# Side-chain preferences of a minibinder against a Spo0E family phosphatase

The target was an aspartyl-phosphate phosphatase Spo0E family protein from *Caldibacillus debilis*, with the sequence: MKNLDHSQLQKLKNEIQDRKAELIGIGLKYGLSHQETIQFSQRLDDLINVYVRETAHKKRNGSIRLRCDSKRLE

The starting design was a 74-residue minibinder, with the sequence: PSIAKIMLQIANSVQMMIKSGKYSLDDTKRAIRRIKNDFIELKKISSEKEAIQIIIDFLDDLIPAVERKYAALN

Structure prediction before any mutation:
């Protein structure tokens, strides 16, 4: 859970993009006056925090790994 | 910093501008672009560039959603 592989990170990125589009819709419709809007933003924030942390982690390790693992299976 | 909360607060402010009836589509788009420029400048000096990029991309996506919202008012 704490260290996501590339496939999991891409799935997380796609989910964040989908949730961002939904946030725009409910934010423009309801603003802050709807309880579900706030709860939705909290869940999206959890996803974003994981993604940002994992992306920073990958940058630190990825240059070494890319040289060695360009042809690796899985 | 809560990235999704920031995005929601921006969407809420834009929703209030639209709901007020006092701002044209161009006024509202100009406000969004001004906010985007502020985050672009913040990104240059911040260590959290990925998180700020999420907000910048959100502001770009907000423009066509706002255009659709104004079209529905007519």
């Amino acid at each position: 859970m704490k260290n996501l592989d590339h496939s999991q990170l891409q799935k997380l990125k796609n989910e964040i993009q989908d949730r961002k589009a939904e946030l725009i819709g409910i934010g423009l419709k309801y603003g802050l006056s709807h309880q579900e809007t706030i709860q939705f933003s909290q869940r999206l924030d959890d996803l974003i925090n994981v993604y940002v942390r994992e992306t920073a982690h990958k940058k630190r390790n990825g240059s070494i790994r890319l040289r060695c693992d360009s042809k690796r299976l899985e | 910093p809560s990235i999704a909360k920031i995005m929601l607060q921006i969407a809420n402010s834009v929703q209030m501008m639209i709901k007020s009836g006092k701002y044209s589509l161009d006024d509202t788009k100009r406000a969004i672009r001004r906010i985007k420029n502020d985050f672009i400048e913040l990104k240059k000096i911040s260590s959290e560039k990925e998180a700020i990029q999420i907000i910048i991309d959100f502001l770009d996506d907000l423009i066509p959603a706002v255009e659709r919202k104004y079209a529905a008012l007519n």

The site was largely helical. Binder helix 1 ran from target D45 and I48, past S41 and L23, to G27, L28 and the loop residues G31 and L32. Binder helix 3 lay against target I24, L28, I48 and V52, and reached T55 and K59. All structures and binding outcomes described here came from computational models of the interface, and none was measured. Each mutant was made from the best design so far, termed the incumbent, and compared with it.

## Helix 1 between target D45 and the loop

The first mutation, M7Y, replaced a binder methionine that rested against target K20 and L23. For this binder, it was predicted to hinder binding severely. The mutant could not be placed reliably on the target, perhaps because a rigid aromatic ring did not fit where the flexible methionine had lain.

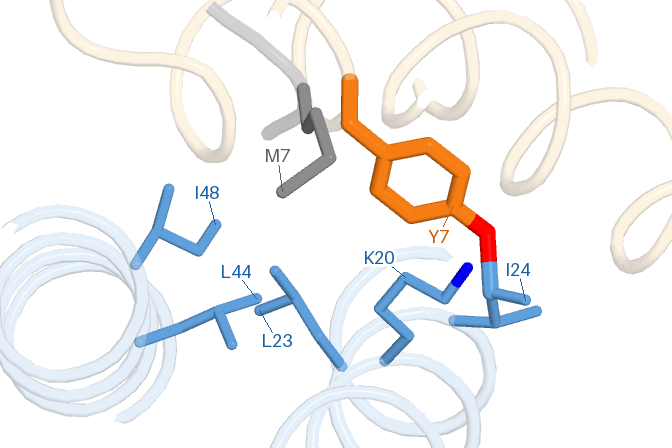
Binder M7Y near target K20, L23 and I24, with the old side chain in gray, the new one in orange and target residues in blue. Dashes in these pictures mark polar contacts in a single prediction; the description keeps to bonds found in a majority of the models.

I3A shortened a binder residue that touched target I48 and hydrogen-bonded through its backbone to D45. The binder carrying it underperformed the incumbent in predicted binding. Alanine kept both contacts, but binder M7 lost its contact with target L23, so the cost may have come from altered packing along the helix.

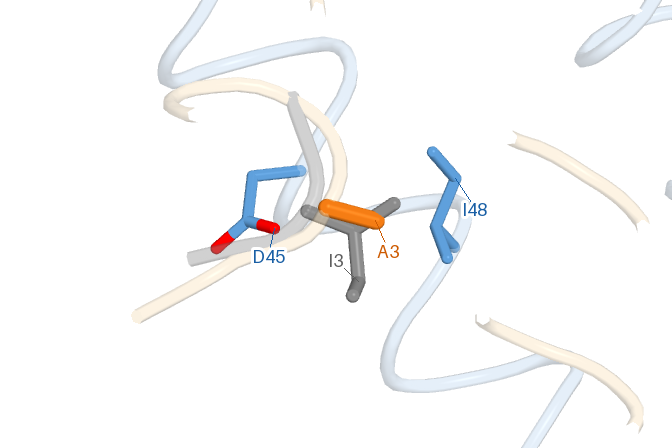
Binder I3A with target D45 and I48.

N12L altered the binder asparagine that lay against target G31 and L32 and hydrogen-bonded to the L32 backbone. The modelled effect was a far looser hold on the target, with no dependable bound arrangement. A leucine side chain cannot make that hydrogen bond, and its bulk may also have crowded the loop.

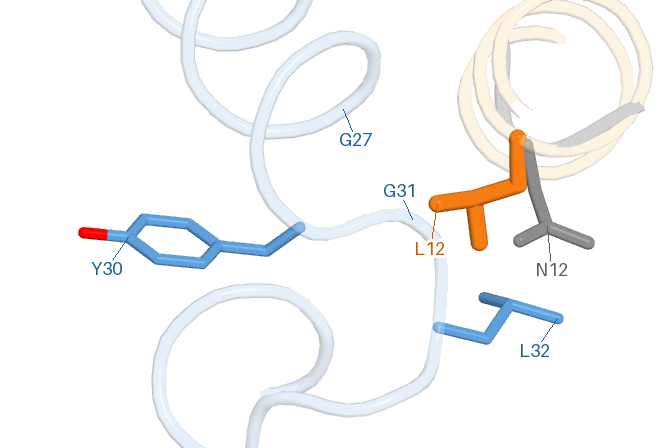
Binder N12L, laid onto the earlier design's pose, near target Y30, G31 and L32.

K5M replaced a binder lysine that had no consistent contact with the target. It yielded a binder predicted to be equivalent to the incumbent and was not kept. The methionine only grazed target S41, and probably buried too little surface to matter.

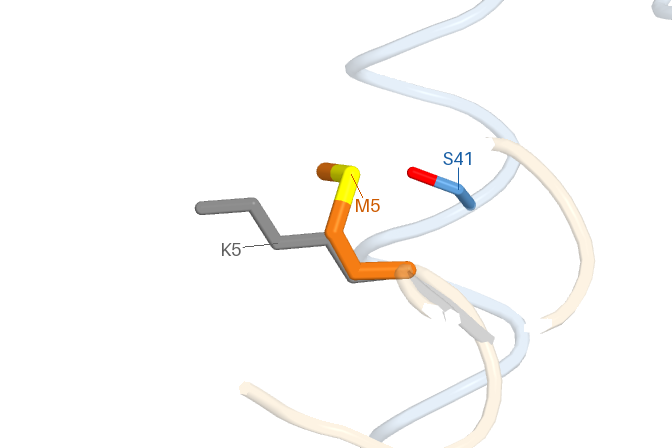
Binder K5M beside target S41, with the old binder laid onto the new pose.

A4H enlarged a binder alanine that sat against target S41, L44 and D45, its backbone hydrogen-bonded to D45. Swapped into the incumbent, histidine greatly impaired computed binding. No convincing complex emerged, which suggested that the helices approached too closely here to admit a ring.

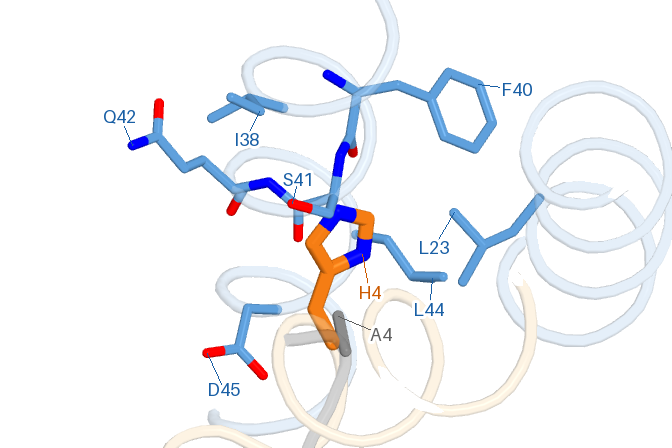
Binder A4H, laid onto the earlier design's pose, near target S41, L44 and D45.

## Helix 3 against the target helices

E50M removed a binder glutamate that touched target T55 and formed a salt bridge with K59. Bearing this substitution, the binder was expected to bind less strongly, and the starting design remained the incumbent. Methionine lay against target Y51, V52 and T55, but the added packing apparently did not compensate for the lost charge pair.

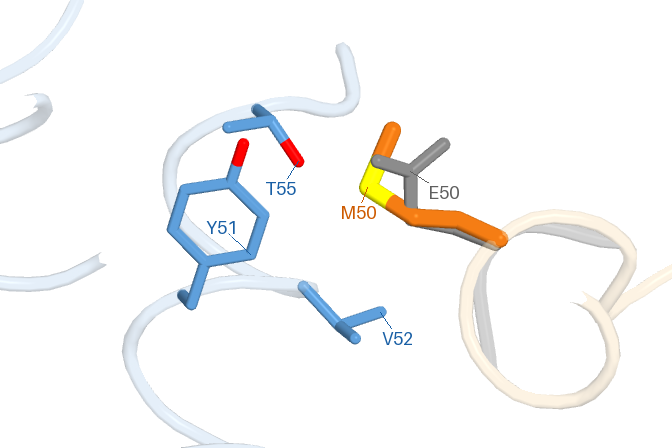
Binder E50M with target Y51, V52 and T55, the old binder laid onto the new pose.

F58M replaced a binder phenylalanine that leaned on target I24. It was predicted to help binding, and this mutant became the incumbent. Methionine reached target K20 as well as I24, and the binder shifted on the site. The binder's K5 backbone now hydrogen-bonded to target D45, its L8 met target I38, and its Q15 hydrogen-bonded to the target K29 backbone. Meanwhile, binder S2 lost its bond to target D45, and binder M7 drew away from target K20 and L23. A flexible hydrophobic chain may have let both helices settle better than the ring had allowed.

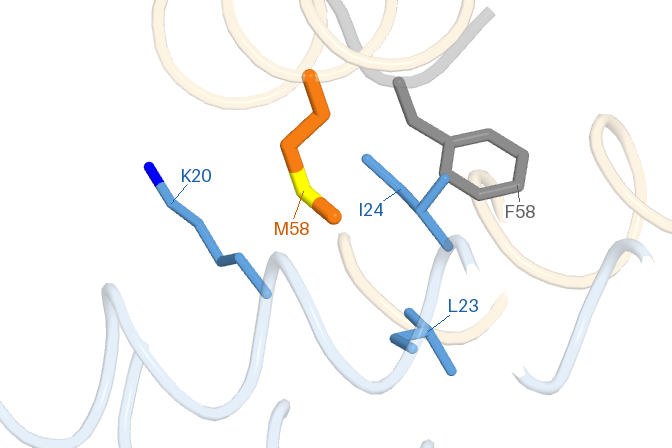
Binder F58M with target K20, L23 and I24.

## The centre of the site, around target L23 and S41

In the F58M incumbent, A4M lengthened the binder alanine that touched target S41 and L44 and bonded through its backbone to D45. The resulting binder fell far short of the incumbent in predicted binding, and its position on the target was uncertain. Since flexible methionine fared as poorly as histidine had, size was the likely constraint.

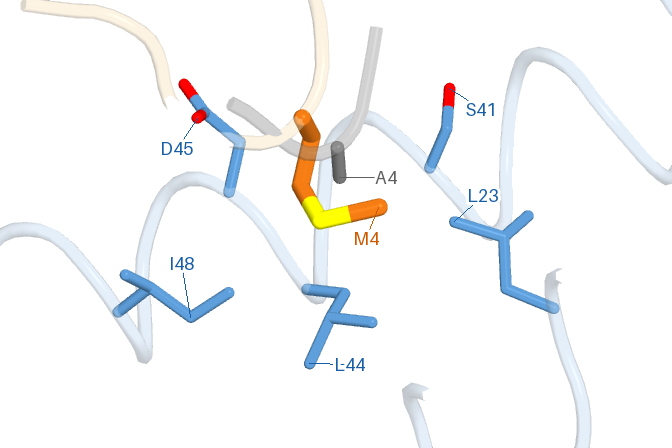
Binder A4M near target L23, S41, L44 and D45.

M58E put a charge in place of the binder methionine that contacted target K20 and I24. The computed hold on the target became far looser, and no well-defined complex was obtained. Although glutamate might in principle pair with target K20, stripping water from a carboxylate beside L23 and I24 probably cost more than such a pair could return.

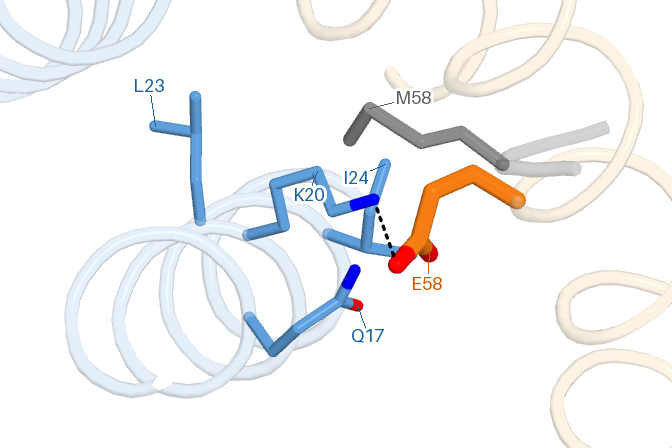
Binder M58E with target Q17, K20, L23 and I24.

L8V shortened the binder leucine nestled among target L23, L32, T37, I38 and S41. Applied to the incumbent, it yielded a far looser binder in the prediction, with no reliable placement. Valine, though also hydrophobic, may have been too short to fill this pocket, and its β-branched side chain is less favorable in a helix.

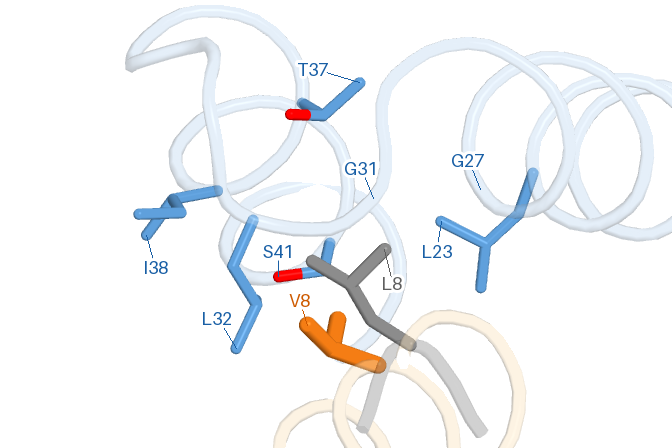
Binder L8V, laid onto the earlier design's pose, among target L23, L32, T37, I38 and S41.

## A binder loop and the surface around the target loop

S46Q changed a binder loop serine that made no persistent contact with the target. Introduced into the incumbent, it sharply impaired predicted binding. Glutamine made no persistent contact either, but helix 1 regained the contacts it had lost with F58M and gave up those it had gained. The contacts at position 46 did not explain so large an effect.

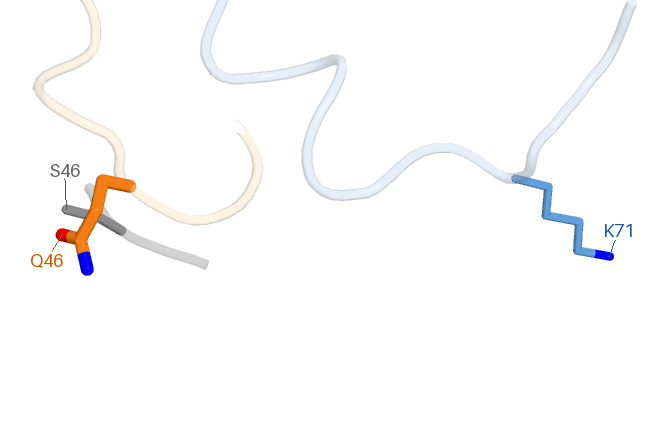
Binder S46Q with target K71.

N12S shortened the binder asparagine that touched target G31 and L32 and bonded to the L32 backbone. With serine there, the binder was predicted to bind with about unchanged strength, and the incumbent stood. Serine preserved both the packing and the hydrogen bond. Set beside N12L, this suggested that the target loop needed a compact polar partner.

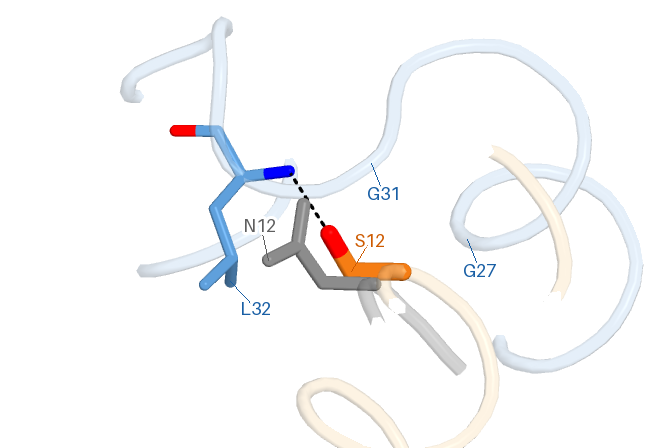
Binder N12S with target G27, G31 and L32.

V14A trimmed a binder valine that rested on target L28. For this binder, the mutation was computed to hinder binding greatly. Alanine scarcely reached L28, and the helix 1 contacts gained with F58M disappeared, although binder M7 returned to target K20 and L23, and binder I54 to target I48. The valine's bulk probably helped to cover L28 and keep the helix seated.

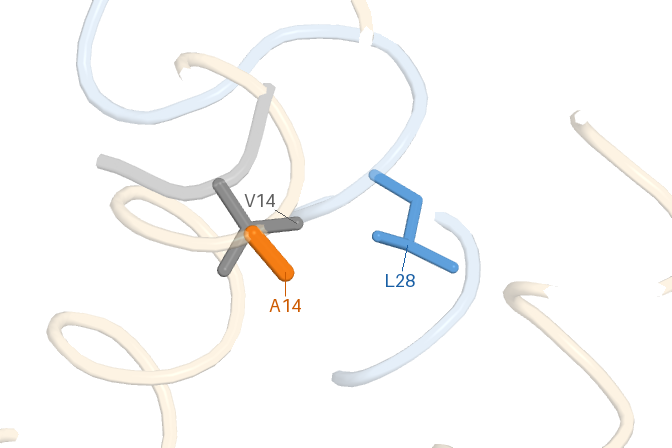
Binder V14A beside target L28.

L8R substituted arginine for the binder leucine surrounded by target L23, L32, T37, I38 and S41. This mutant underperformed the incumbent by a wide margin in modelled binding and had no credible docked position. A long, charged chain was presumably ill suited to the largely nonpolar pocket. Together with L8V, the result implied that both shape and hydrophobicity mattered.

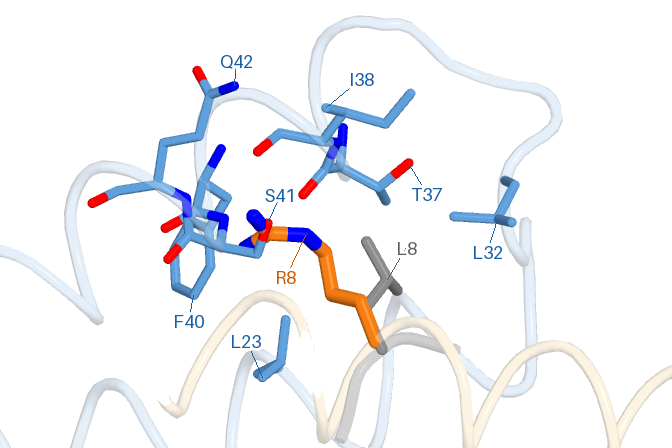
Binder L8R, laid onto the earlier design's pose, among target L23, L32, T37, I38 and S41.

## The ends of the helix 1 contact

S2T added a methyl group to a binder serine that lay just before helix 1 and only brushed target D45. The predicted hold was neither appreciably tighter nor looser, and serine was retained. Threonine made the same marginal contact, so the methyl group probably found little to engage.

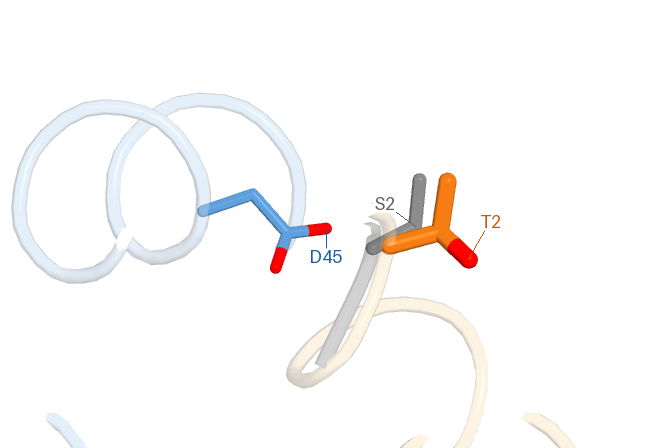
Binder S2T beside target D45, with the old binder laid onto the new pose.

Q15L replaced the binder glutamine that lay on target L28 and hydrogen-bonded to the K29 backbone. It yielded a binder predicted to be tighter, making F58M/Q15L the incumbent. Leucine kept the L28 contact without the hydrogen bond, while binder M7 regained target K20 and L23 and binder I54 regained target I48. Nonpolar packing around L28 may have been worth more than a polar bond that had to compete with water.

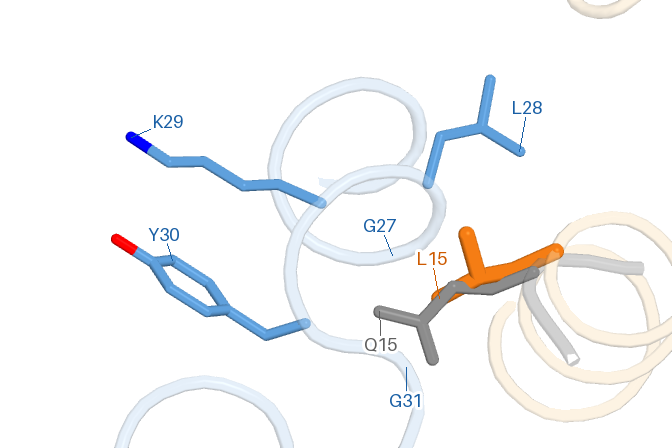
Binder Q15L near target L28, K29 and Y30.

I3A was then made in this background, where the binder isoleucine still touched target I48 and bonded through its backbone to D45. Swapped into the incumbent, alanine boosted predicted binding and was carried forward. It kept the D45 bond but no longer reached I48, and binder M7 lost target K20 and L23. These losses did not explain the gain. Because the same mutation had scored worse in the starting design, its effect evidently depended on F58M, Q15L or both, perhaps through the way helix 1 was seated.

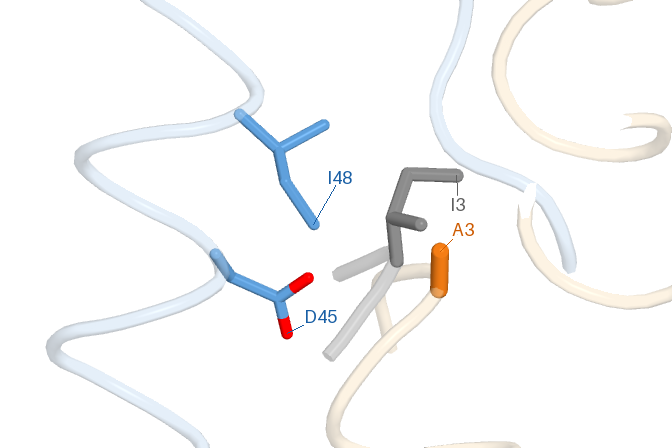
Binder I3A with target D45 and I48.

K5M was made in the I3A/Q15L/F58M incumbent, in which the binder lysine's backbone hydrogen-bonded to target D45. Bearing methionine, the binder was expected to bind about as strongly as before, and lysine stayed. The bond persisted, consistent with an interaction that relied on the main chain and little on the side chain.

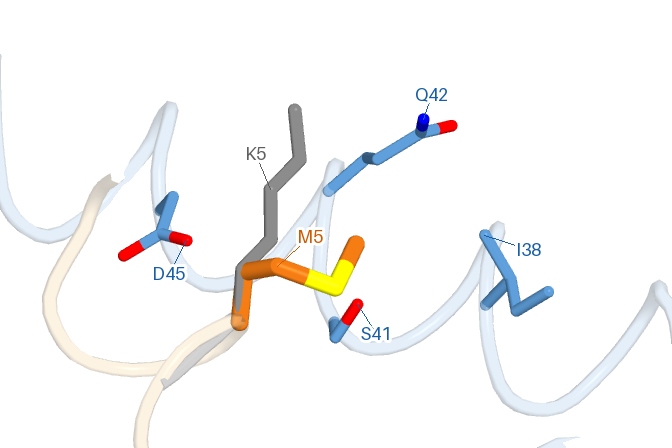
Binder K5M with target I38, S41, Q42 and D45.

N12L was also made in this incumbent, whose asparagine still met target G31 and L32 and bonded to the L32 backbone. For this binder, it was predicted to hinder binding severely, and it was discarded. As in the starting design, no trustworthy complex resulted, suggesting that gains elsewhere had not relieved the need for a small hydrogen-bonding side chain at the loop.

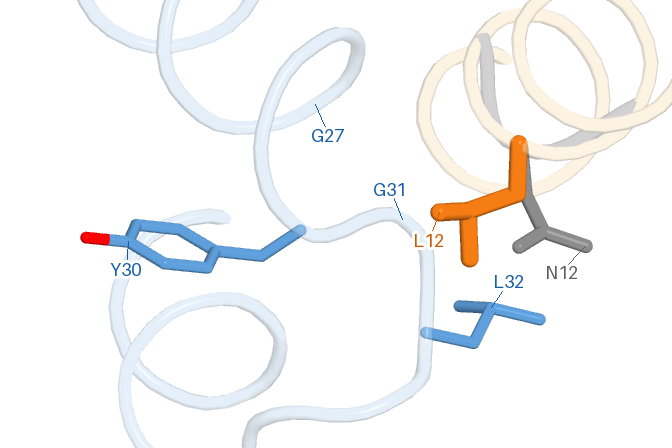
Binder N12L, laid onto the earlier design's pose, near target Y30, G31 and L32.

## The interface as a whole

The best design overall carried I3A/Q15L/F58M, with the sequence: PSAAKIMLQIANSVLMMIKSGKYSLDDTKRAIRRIKNDFIELKKISSEKEAIQIIIDMLDDLIPAVERKYAALN

Its predicted binding was far better than that of the starting design, and its interface was modelled with confidence. In this complex, binder L15 touched target L28 and Y30, binder M58 lay across target K20, L23 and I24, and binder K69 hydrogen-bonded to the target L28 backbone.

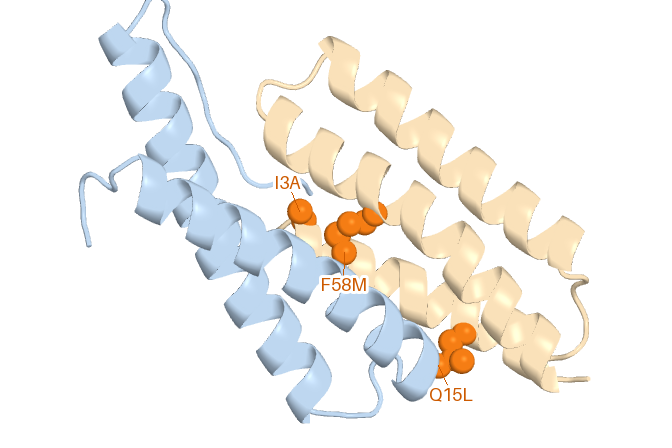
The whole final complex, with the target in pale blue, the binder in pale orange and the side chains changed by I3A/Q15L/F58M as orange spheres.

The predictions favored a binder whose helix 1 fitted closely against the target, with the backbone of positions 3 to 5 hydrogen-bonded to target D45. That fit called for alanine at binder position 4, leucine at 8 for the pocket lined by target L23, L32 and I38, and asparagine or serine at 12 for the target L32 backbone. Target L28 was best served by nonpolar neighbors, valine at binder position 14 and leucine at 15. On helix 3, the predictions preferred methionine at 58 against target I24, and glutamate at 50 opposite target K59. Alanine at binder position 3 was favored only once F58M and Q15L were present, whereas positions 2 and 5 tolerated the substitutions tried.

The binder changes that the predictions disfavored were added bulk at position 4, tyrosine at 7, a shorter or charged chain at 8, leucine at 12, truncation at 14, loss of the salt bridge at 50 and a negative charge at 58. Glutamine at loop position 46 was also strongly disfavored, so a residue without direct target contacts could not be assumed free to vary.